Engineer: A lone phenylalanine sits on a strand in an otherwise mostly helical site on our target, the bacterial addiction module toxin RelE.

The target sequence is: MAYTVEFLKTAEEELAKLPKEAQRQIIKKVEVLRNDPRPPVAKQLKSAEKFLRLRVGDYRVIYLVEGKHLVVLVVSIGDRKDIYDRLEELSSRVKKWRHTKA

The starting binder, a nanobody, is: EVQLLESGGGLVQAGDSLRLSCAASGRSFSFYSMGWFRQAPGKEREFVAAIRWSDGSTYYADSVKGRFTISRDNAKNTVYLQMNSLKPEDTAIYYCAAILVGPEDFPRDPSDYDYWGQGTQVTVSS

In silico complex, binder last:
């Protein structure tokens, strides 16, 4: 069963600012999620939205799996030092996204 | 890496329609922003239209707004340019171009794009 990968607008902007090689590496890992949305290397974070995290070099990709719509939603991409400080803000962004899907 | 091959060009009369196709080969097509450019004899390559990888949003040069439509089919790794109400001024070699992700605004400069097709000739007679 194949999932559609979507990006929050803010995650798209974060990806676009990264060096091209980092973009390529992140895209390779994210493409795998279409057919395997919860790979063993993804860590589920303790968060209300049940975020999952992929490590890609110095970067972290925060995403969630929306099974109702077969969507993998990329919520944020950031440097490993900074990404975890924003989990509450990311939850708010996901709630807004969910309303657009209703 | 992606390779691009345009098709669908030809000789048409003013007022006619024509649809160009750009077949992409390679991985991760859905992460590429795509553009169409054109170059008339003796002129610089100019922007025609672009379509963003993430949400399929589009942007057009003023000279083609309302007449041309860019679209994409990620299942077929293909980008299209539907050209309606063609004018002699539309005569050019049309090039498909691609960039992985791309800048936050629409990439309109040829130097923004990393991959190019060989071009397809469109000639519009009066």
């Amino acid at each position: 069963m194949a999932y559609t990968v979507e990006f929050l607008k803010t995650a798209e902007e974060e990806l676009a600012k990264l060096p091209k090689e980092a973009q390529r590496q992140i895209i390779k890992k994210v493409e795998v999620l279409r057919n395997d949305p919860r790979p063993p290397v993804a860590k589920q974070l303790k968060s209300a939205e049940k975020f999952l995290r992929l490590r890609v070099g110095d970067y972290r990709v925060i995403y969630l799996v929306e099974g109702k719509h077969l969507v993998v939603l990329v919520v944020s991409i950031g440097d490993r030092k900074d990404i975890y400080d924003r989990l509450e803000e990311l939850s708010s962004r996901v709630k807004k996204w969910r309303h657009t899907k209703a | 890496e992606v390779q691009l091959l345009e098709s669908g060009g030809g000789l048409v009369q003013a007022g006619d329609s024509l649809r160009l196709s750009c077949a992409a080969s390679g991985r991760s097509f859905s992460f590429y922003s795509m553009g169409w450019f054109r170059q008339a004899p003796g002129k610089e390559r100019e922007f025609v239209a672009a379509i963003r990888w993430s949400d399929g949003s589009t942007y057009y040069a003023d000279s083609v707004k309302g007449r041309f439509t860019i679209s994409r089919d990620n299942a077929k790794n293909t980008v299209y340019l539907q050209m309606n109400s063609l004018k002699p001024e539309d005569t050019a070699i049309y090039y498909c171009a691609a960039i992985l992700v791309g800048p936050e605004d629409f990439p309109r400069d040829p130097s923004d794009y990393d991959y190019w097709g060989q071009g397809t000739q469109v000639t519009v007679s009066s």

Analyst: All structures and outcomes here come from computation, not experiment. Numbering runs sequentially along each chain, with no antibody scheme.

Engineer: What would you expect from changing the binder's tryptophan 53 to lysine?

Analyst: Expect much weaker binding. Trp53, in CDR2, rests against the target's Phe7, Glu12 and Leu15, while the lysine variant has no reliable placement. A flexible, charged chain is probably a poor substitute for a broad ring on this partly hydrophobic patch.

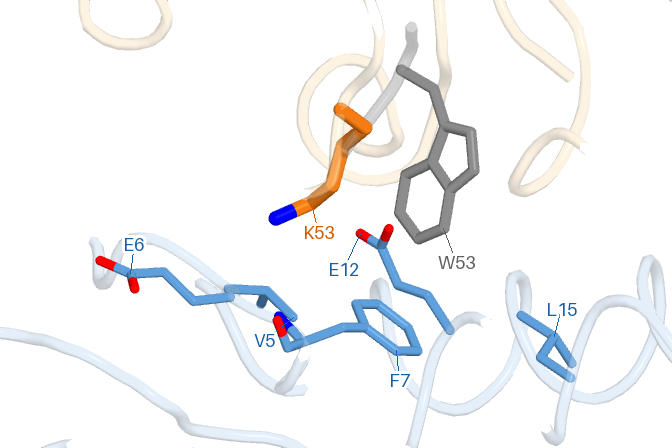
Tryptophan 53 to lysine, with the old side chain gray, the new one orange, and target residues including Phe7, Glu12 and Leu15 blue. These views use one predicted model apiece and draw its polar contacts as dashes; the description keeps to bonds found in a majority of the models.

Engineer: Does isoleucine 99 to threonine leave binding unchanged?

Analyst: No, predicted binding falls sharply. Ile99, in CDR3, only grazes the target's Lys20, so its contacts don't explain why the modelled complex becomes uncertain.

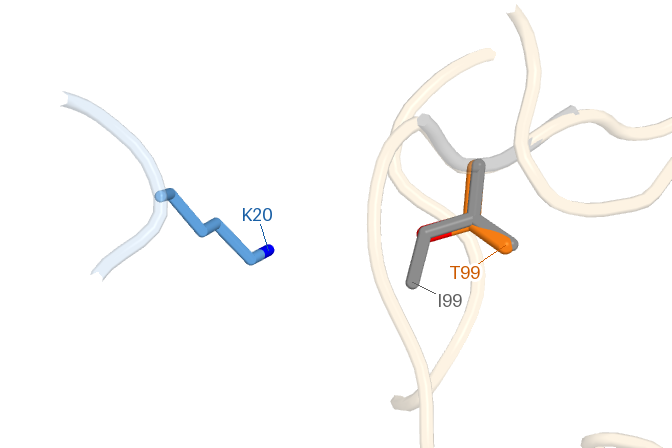
Isoleucine 99 to threonine, overlaid on the earlier pose beside target Lys20.

Engineer: Does leucine 100 to phenylalanine improve binding?

Analyst: No, it is predicted to bind far worse. Leu100, in CDR3, lies against the target's Arg24 and Ile27, and the variant finds no convincing fit. Phenylalanine is also hydrophobic, so its bulk or shape may be the trouble.

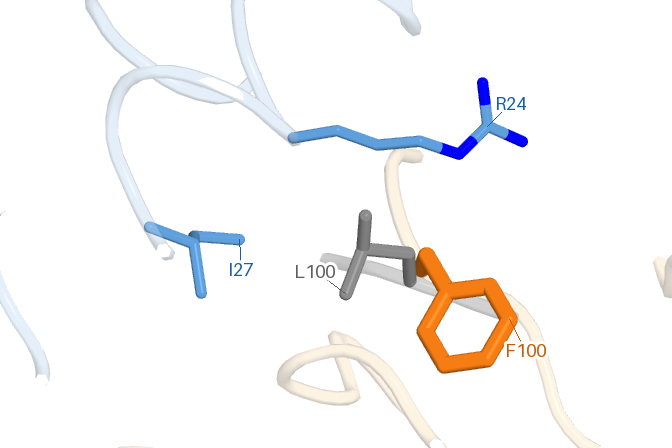
Leucine 100 to phenylalanine, overlaid on the earlier pose near target Arg24 and Ile27.

Engineer: What should I expect from phenylalanine 31 to threonine?

Analyst: Expect a large loss of binding. The binder's Phe31, in CDR1, nestles against the target's Phe7, Ile27 and Glu31. With threonine no clear binding mode emerges, probably because a small polar group cannot cover that surface.

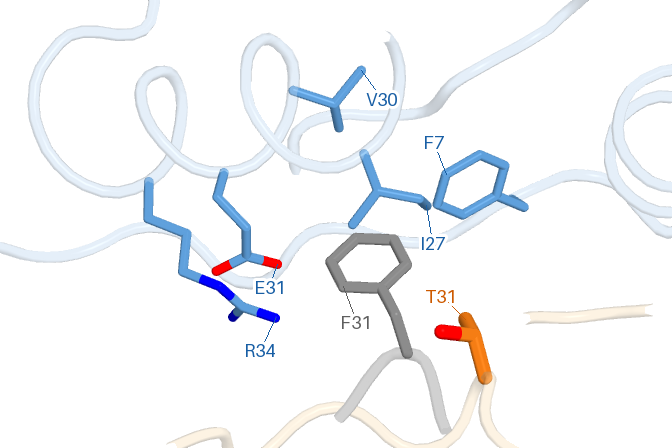
Phenylalanine 31 to threonine, with target residues including Phe7, Ile27 and Glu31.

Engineer: Is binding the same after serine 54 to lysine?

Analyst: No, computed binding drops steeply. Ser54, in CDR2, sits against the target's Glu12 and hydrogen-bonds to it. Lysine offers a complementary charge, yet the variant cannot be placed with confidence, which suggests that the spot needs something short.

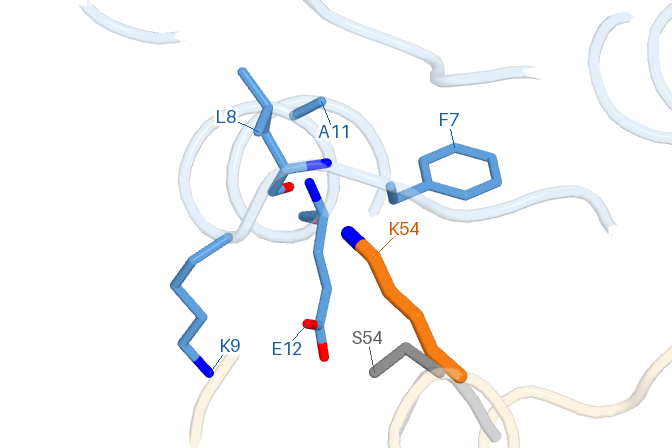
Serine 54 to lysine, overlaid on the earlier pose near target Phe7, Lys9 and Glu12.

Engineer: Does glycine 102 to alanine make it bind better?

Analyst: No, predicted binding is far worse. Gly102, in CDR3, just brushes the target's Ala16, which doesn't account for the variant's uncertain placement. The loop may need a backbone shape that favors glycine.

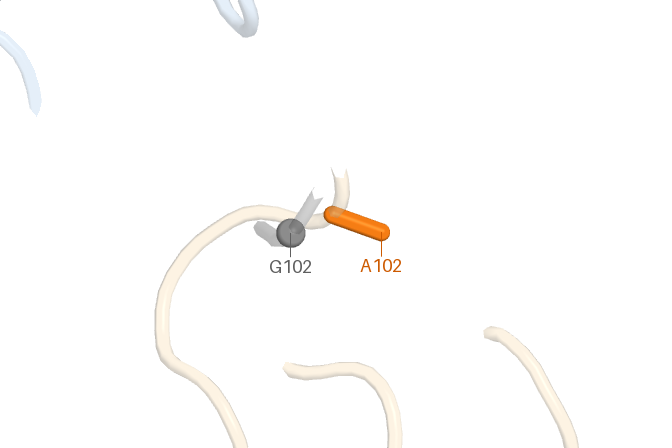
Glycine 102 to alanine, overlaid on the earlier pose, with no target residue near enough to draw.

Engineer: What would glutamate 104 to tyrosine do?

Analyst: Expect stronger binding. Glu104, in CDR3, holds its negative charge close to the target's Glu13. Tyrosine stays against Glu13, hydrogen-bonds to it and also meets the target's Lys9. Both reduced repulsion and added contact may help. This variant replaces the starting design as the current lead.

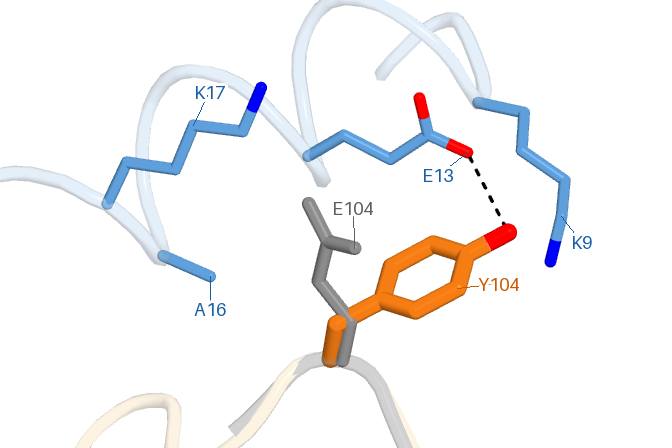
Glutamate 104 to tyrosine, with target Lys9, Glu13, Ala16 and Lys17.

Engineer: On that lead, does arginine 52 to glutamate leave binding unchanged?

Analyst: No, modelled binding goes down a long way. Arg52, in CDR2, forms a salt bridge with the target's Glu12 in the starting design but hardly reaches it in the current lead. Glutamate leaves the complex poorly defined, perhaps because it repels Glu12.

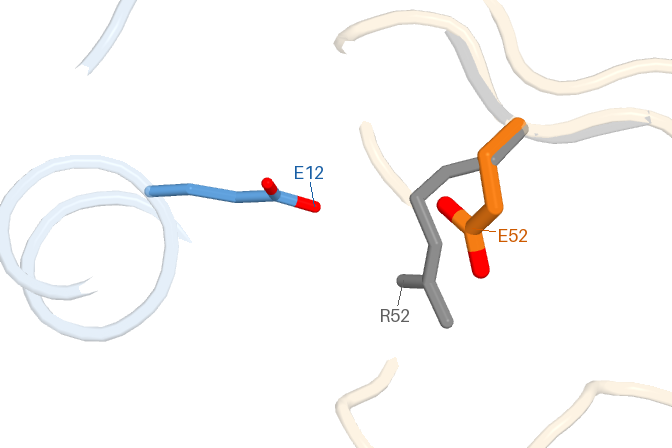
Arginine 52 to glutamate, overlaid on the earlier pose beside target Glu12.

Engineer: Does glycine 102 to valine strengthen binding?

Analyst: No, it is predicted to bind much more weakly. As with alanine, no dependable fit appears. Glycine's faint contact with the target's Ala16 explains little, but both results would suit a loop that tolerates no side chain here.

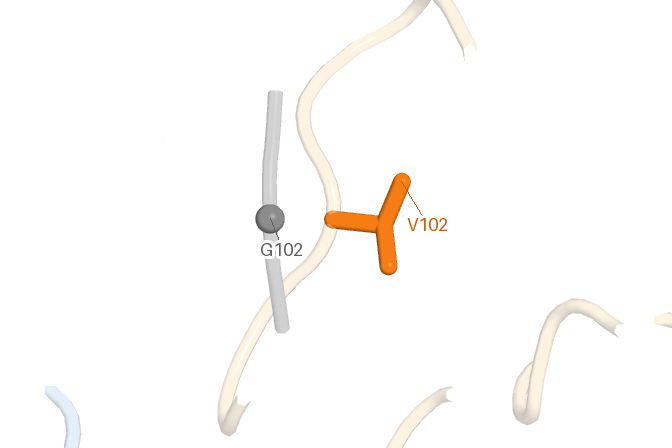
Glycine 102 to valine, with no target residue close enough to show.

Engineer: What do you expect from aspartate 55 to arginine?

Analyst: Expect binding to strengthen. Asp55, in CDR2, has no consistent contact with the target. Arginine lies along the target's Lys9 and Glu12, forms a salt bridge with Glu12 and hydrogen-bonds to the backbone of Phe7. Its reach and positive charge likely both matter. Arg55 joins Tyr104 in the current lead.

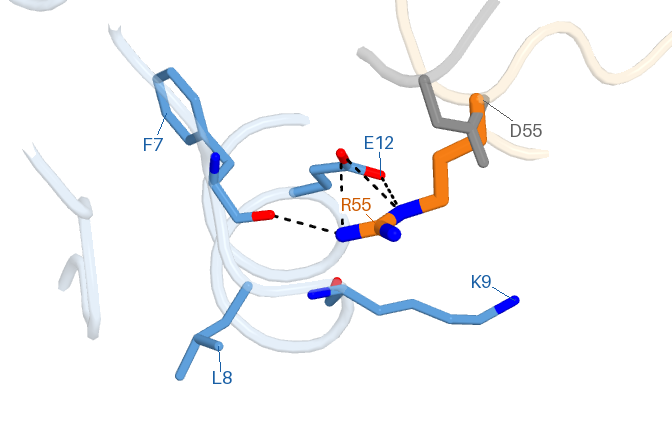
Aspartate 55 to arginine, with target Phe7, Leu8, Lys9 and Glu12.

Engineer: Does binding stay the same with phenylalanine 31 to valine?

Analyst: No, predicted binding is far weaker. The ring that meets the target's Phe7, Ile27 and Glu31 is gone, and the binder's position becomes uncertain. Being hydrophobic is apparently not enough here.

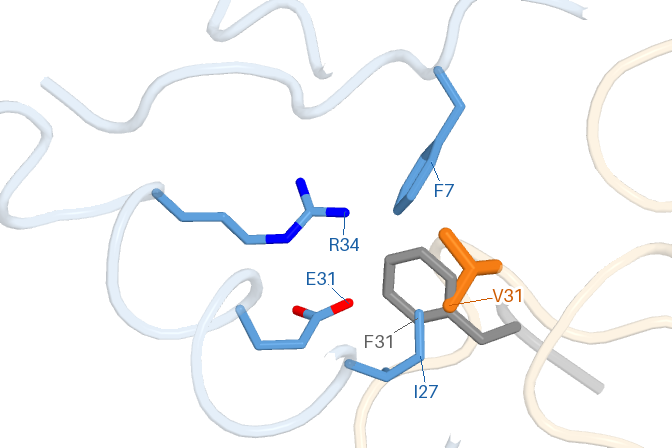
Phenylalanine 31 to valine, with target Phe7, Ile27, Glu31 and Arg34.

Engineer: Does aspartate 114 to asparagine make it bind better?

Analyst: No, computed binding stays about the same. Asp114, in CDR3, forms a salt bridge with the target's Lys20, which asparagine only skims. That bridge seems to add little, perhaps because water competes for the charges. The current lead keeps Asp114.

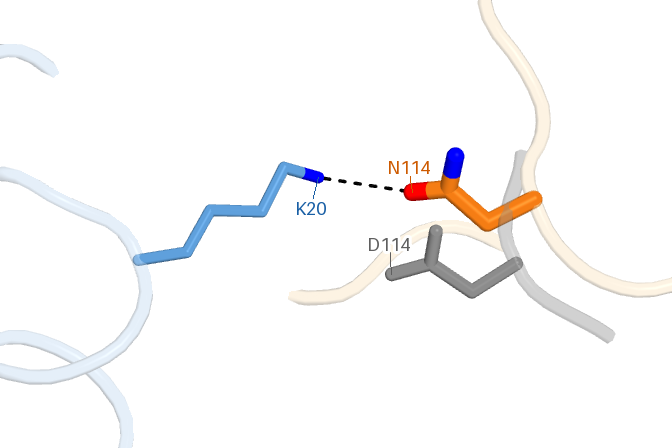
Aspartate 114 to asparagine, beside target Lys20.

Engineer: What would happen with leucine 100 to aspartate?

Analyst: Expect far weaker binding. In the current lead, Leu100 leans on the target's Arg24. Aspartate could in principle pair with that charge, but no credible complex results. Taken with the phenylalanine variant, this suggests a need for a nonpolar side chain of leucine's shape.

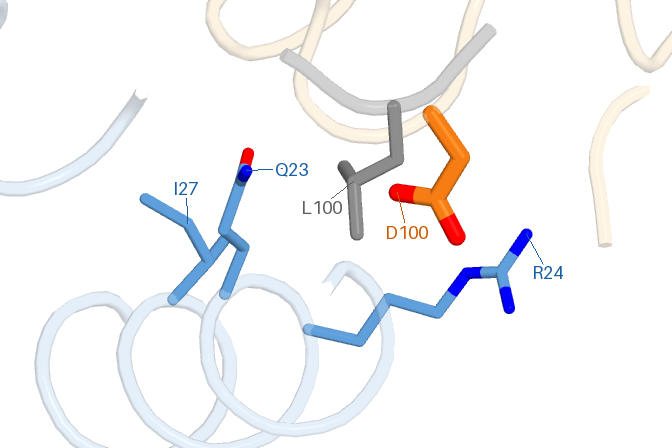
Leucine 100 to aspartate, with target Gln23, Arg24 and Ile27.

Engineer: Does arginine 55 to tyrosine leave binding unchanged?

Analyst: No, predicted binding goes down. Tyrosine still touches the target's Lys9 and hydrogen-bonds to the backbone at Phe7 and Lys9, but it loses arginine's contact and salt bridge with Glu12. The binder's Arg52 regains its own bridge to Glu12, apparently without making up the difference. Arg55 stays.

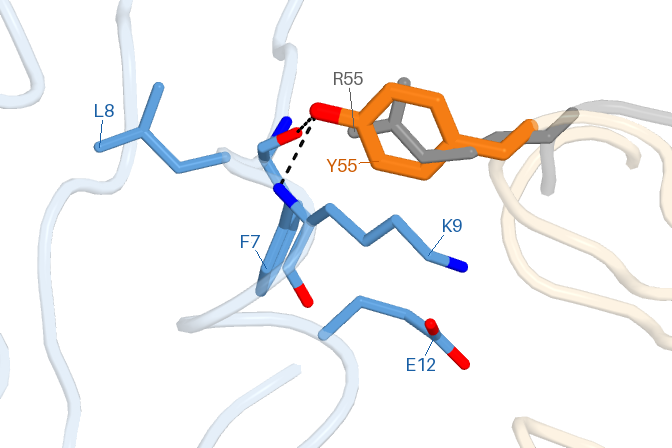
Arginine 55 to tyrosine, with target Phe7, Leu8, Lys9 and Glu12.

Engineer: Is binding any better with phenylalanine 31 to glutamine?

Analyst: No, modelled binding is much worse, with no well-defined placement. Glutamine is longer than threonine or valine, but like them it lacks an aromatic ring, which the surface formed by the target's Phe7, Ile27 and Glu31 seems to prefer.

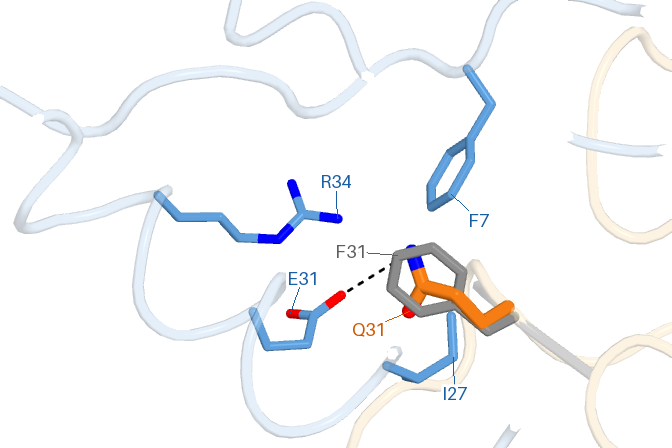
Phenylalanine 31 to glutamine, with target Phe7, Ile27, Glu31 and Arg34.

Engineer: What would you expect from serine 28 to histidine?

Analyst: Expect stronger binding. Ser28, in CDR1, scarcely reaches the target's Ile27 and Glu31. Histidine settles against both and hydrogen-bonds to Glu31, so its polar ring probably fills space that serine leaves open. His28 enters the current lead.

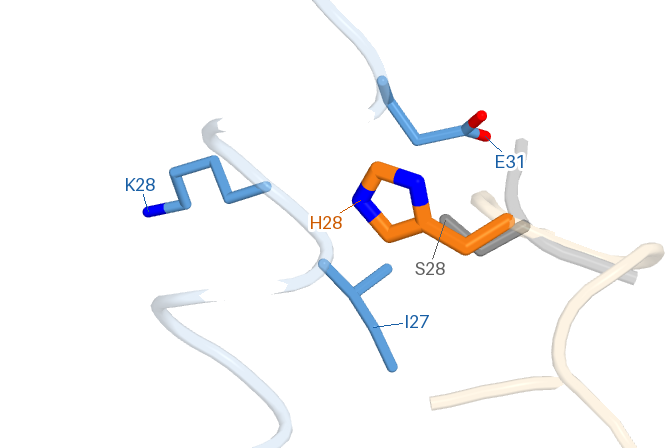
Serine 28 to histidine, with target Ile27, Lys28 and Glu31.

Engineer: Which design comes out best overall?

Analyst: The one combining glutamate 104 to tyrosine, aspartate 55 to arginine and serine 28 to histidine. It is predicted to bind far better than the start, with moderate confidence in the interface. In this model Tyr104 still rests against the target's Lys9 and Glu13, though its hydrogen bond no longer appears.

Its sequence is: EVQLLESGGGLVQAGDSLRLSCAASGRHFSFYSMGWFRQAPGKEREFVAAIRWSRGSTYYADSVKGRFTISRDNAKNTVYLQMNSLKPEDTAIYYCAAILVGPYDFPRDPSDYDYWGQGTQVTVSS

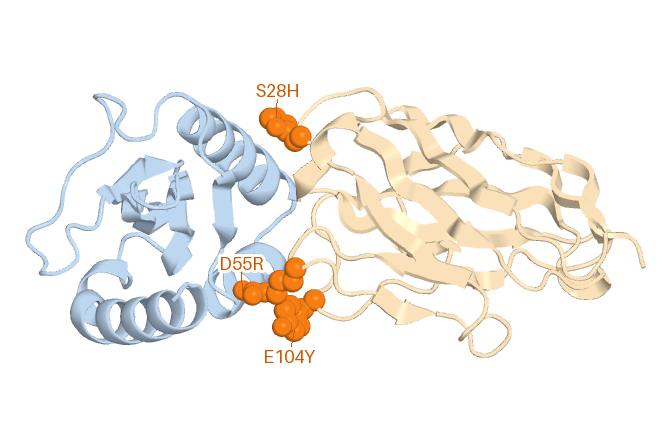
The whole final complex, with the target pale blue, the binder pale orange and the side chains that differ from the start as orange spheres.

Engineer: So what does this target want from a binder?

Analyst: The predictions favor a closely fitted hydrophobic center: the binder's aromatic Phe31 and Trp53 around the target's Phe7, and Leu100 against the target's Arg24 and Ile27. The binder's Val101 and Ser30 also make contact, but no variant tests them.

Around that center, they favor partners for the target's glutamates: a small Ser54 and a long, positive Arg55 for Glu12, a neutral aromatic Tyr104 for Glu13, and a hydrogen-bonding His28 for Glu31. The charge at binder position 114 seems dispensable.

They argue against removing the binder's rings at 31 and 53, placing acids at 52, 55, 100 or 104, and putting lysine at 54 or phenylalanine at 100. They also favor keeping Ile99 and Gly102, which may shape CDR3 even though they hardly meet the target.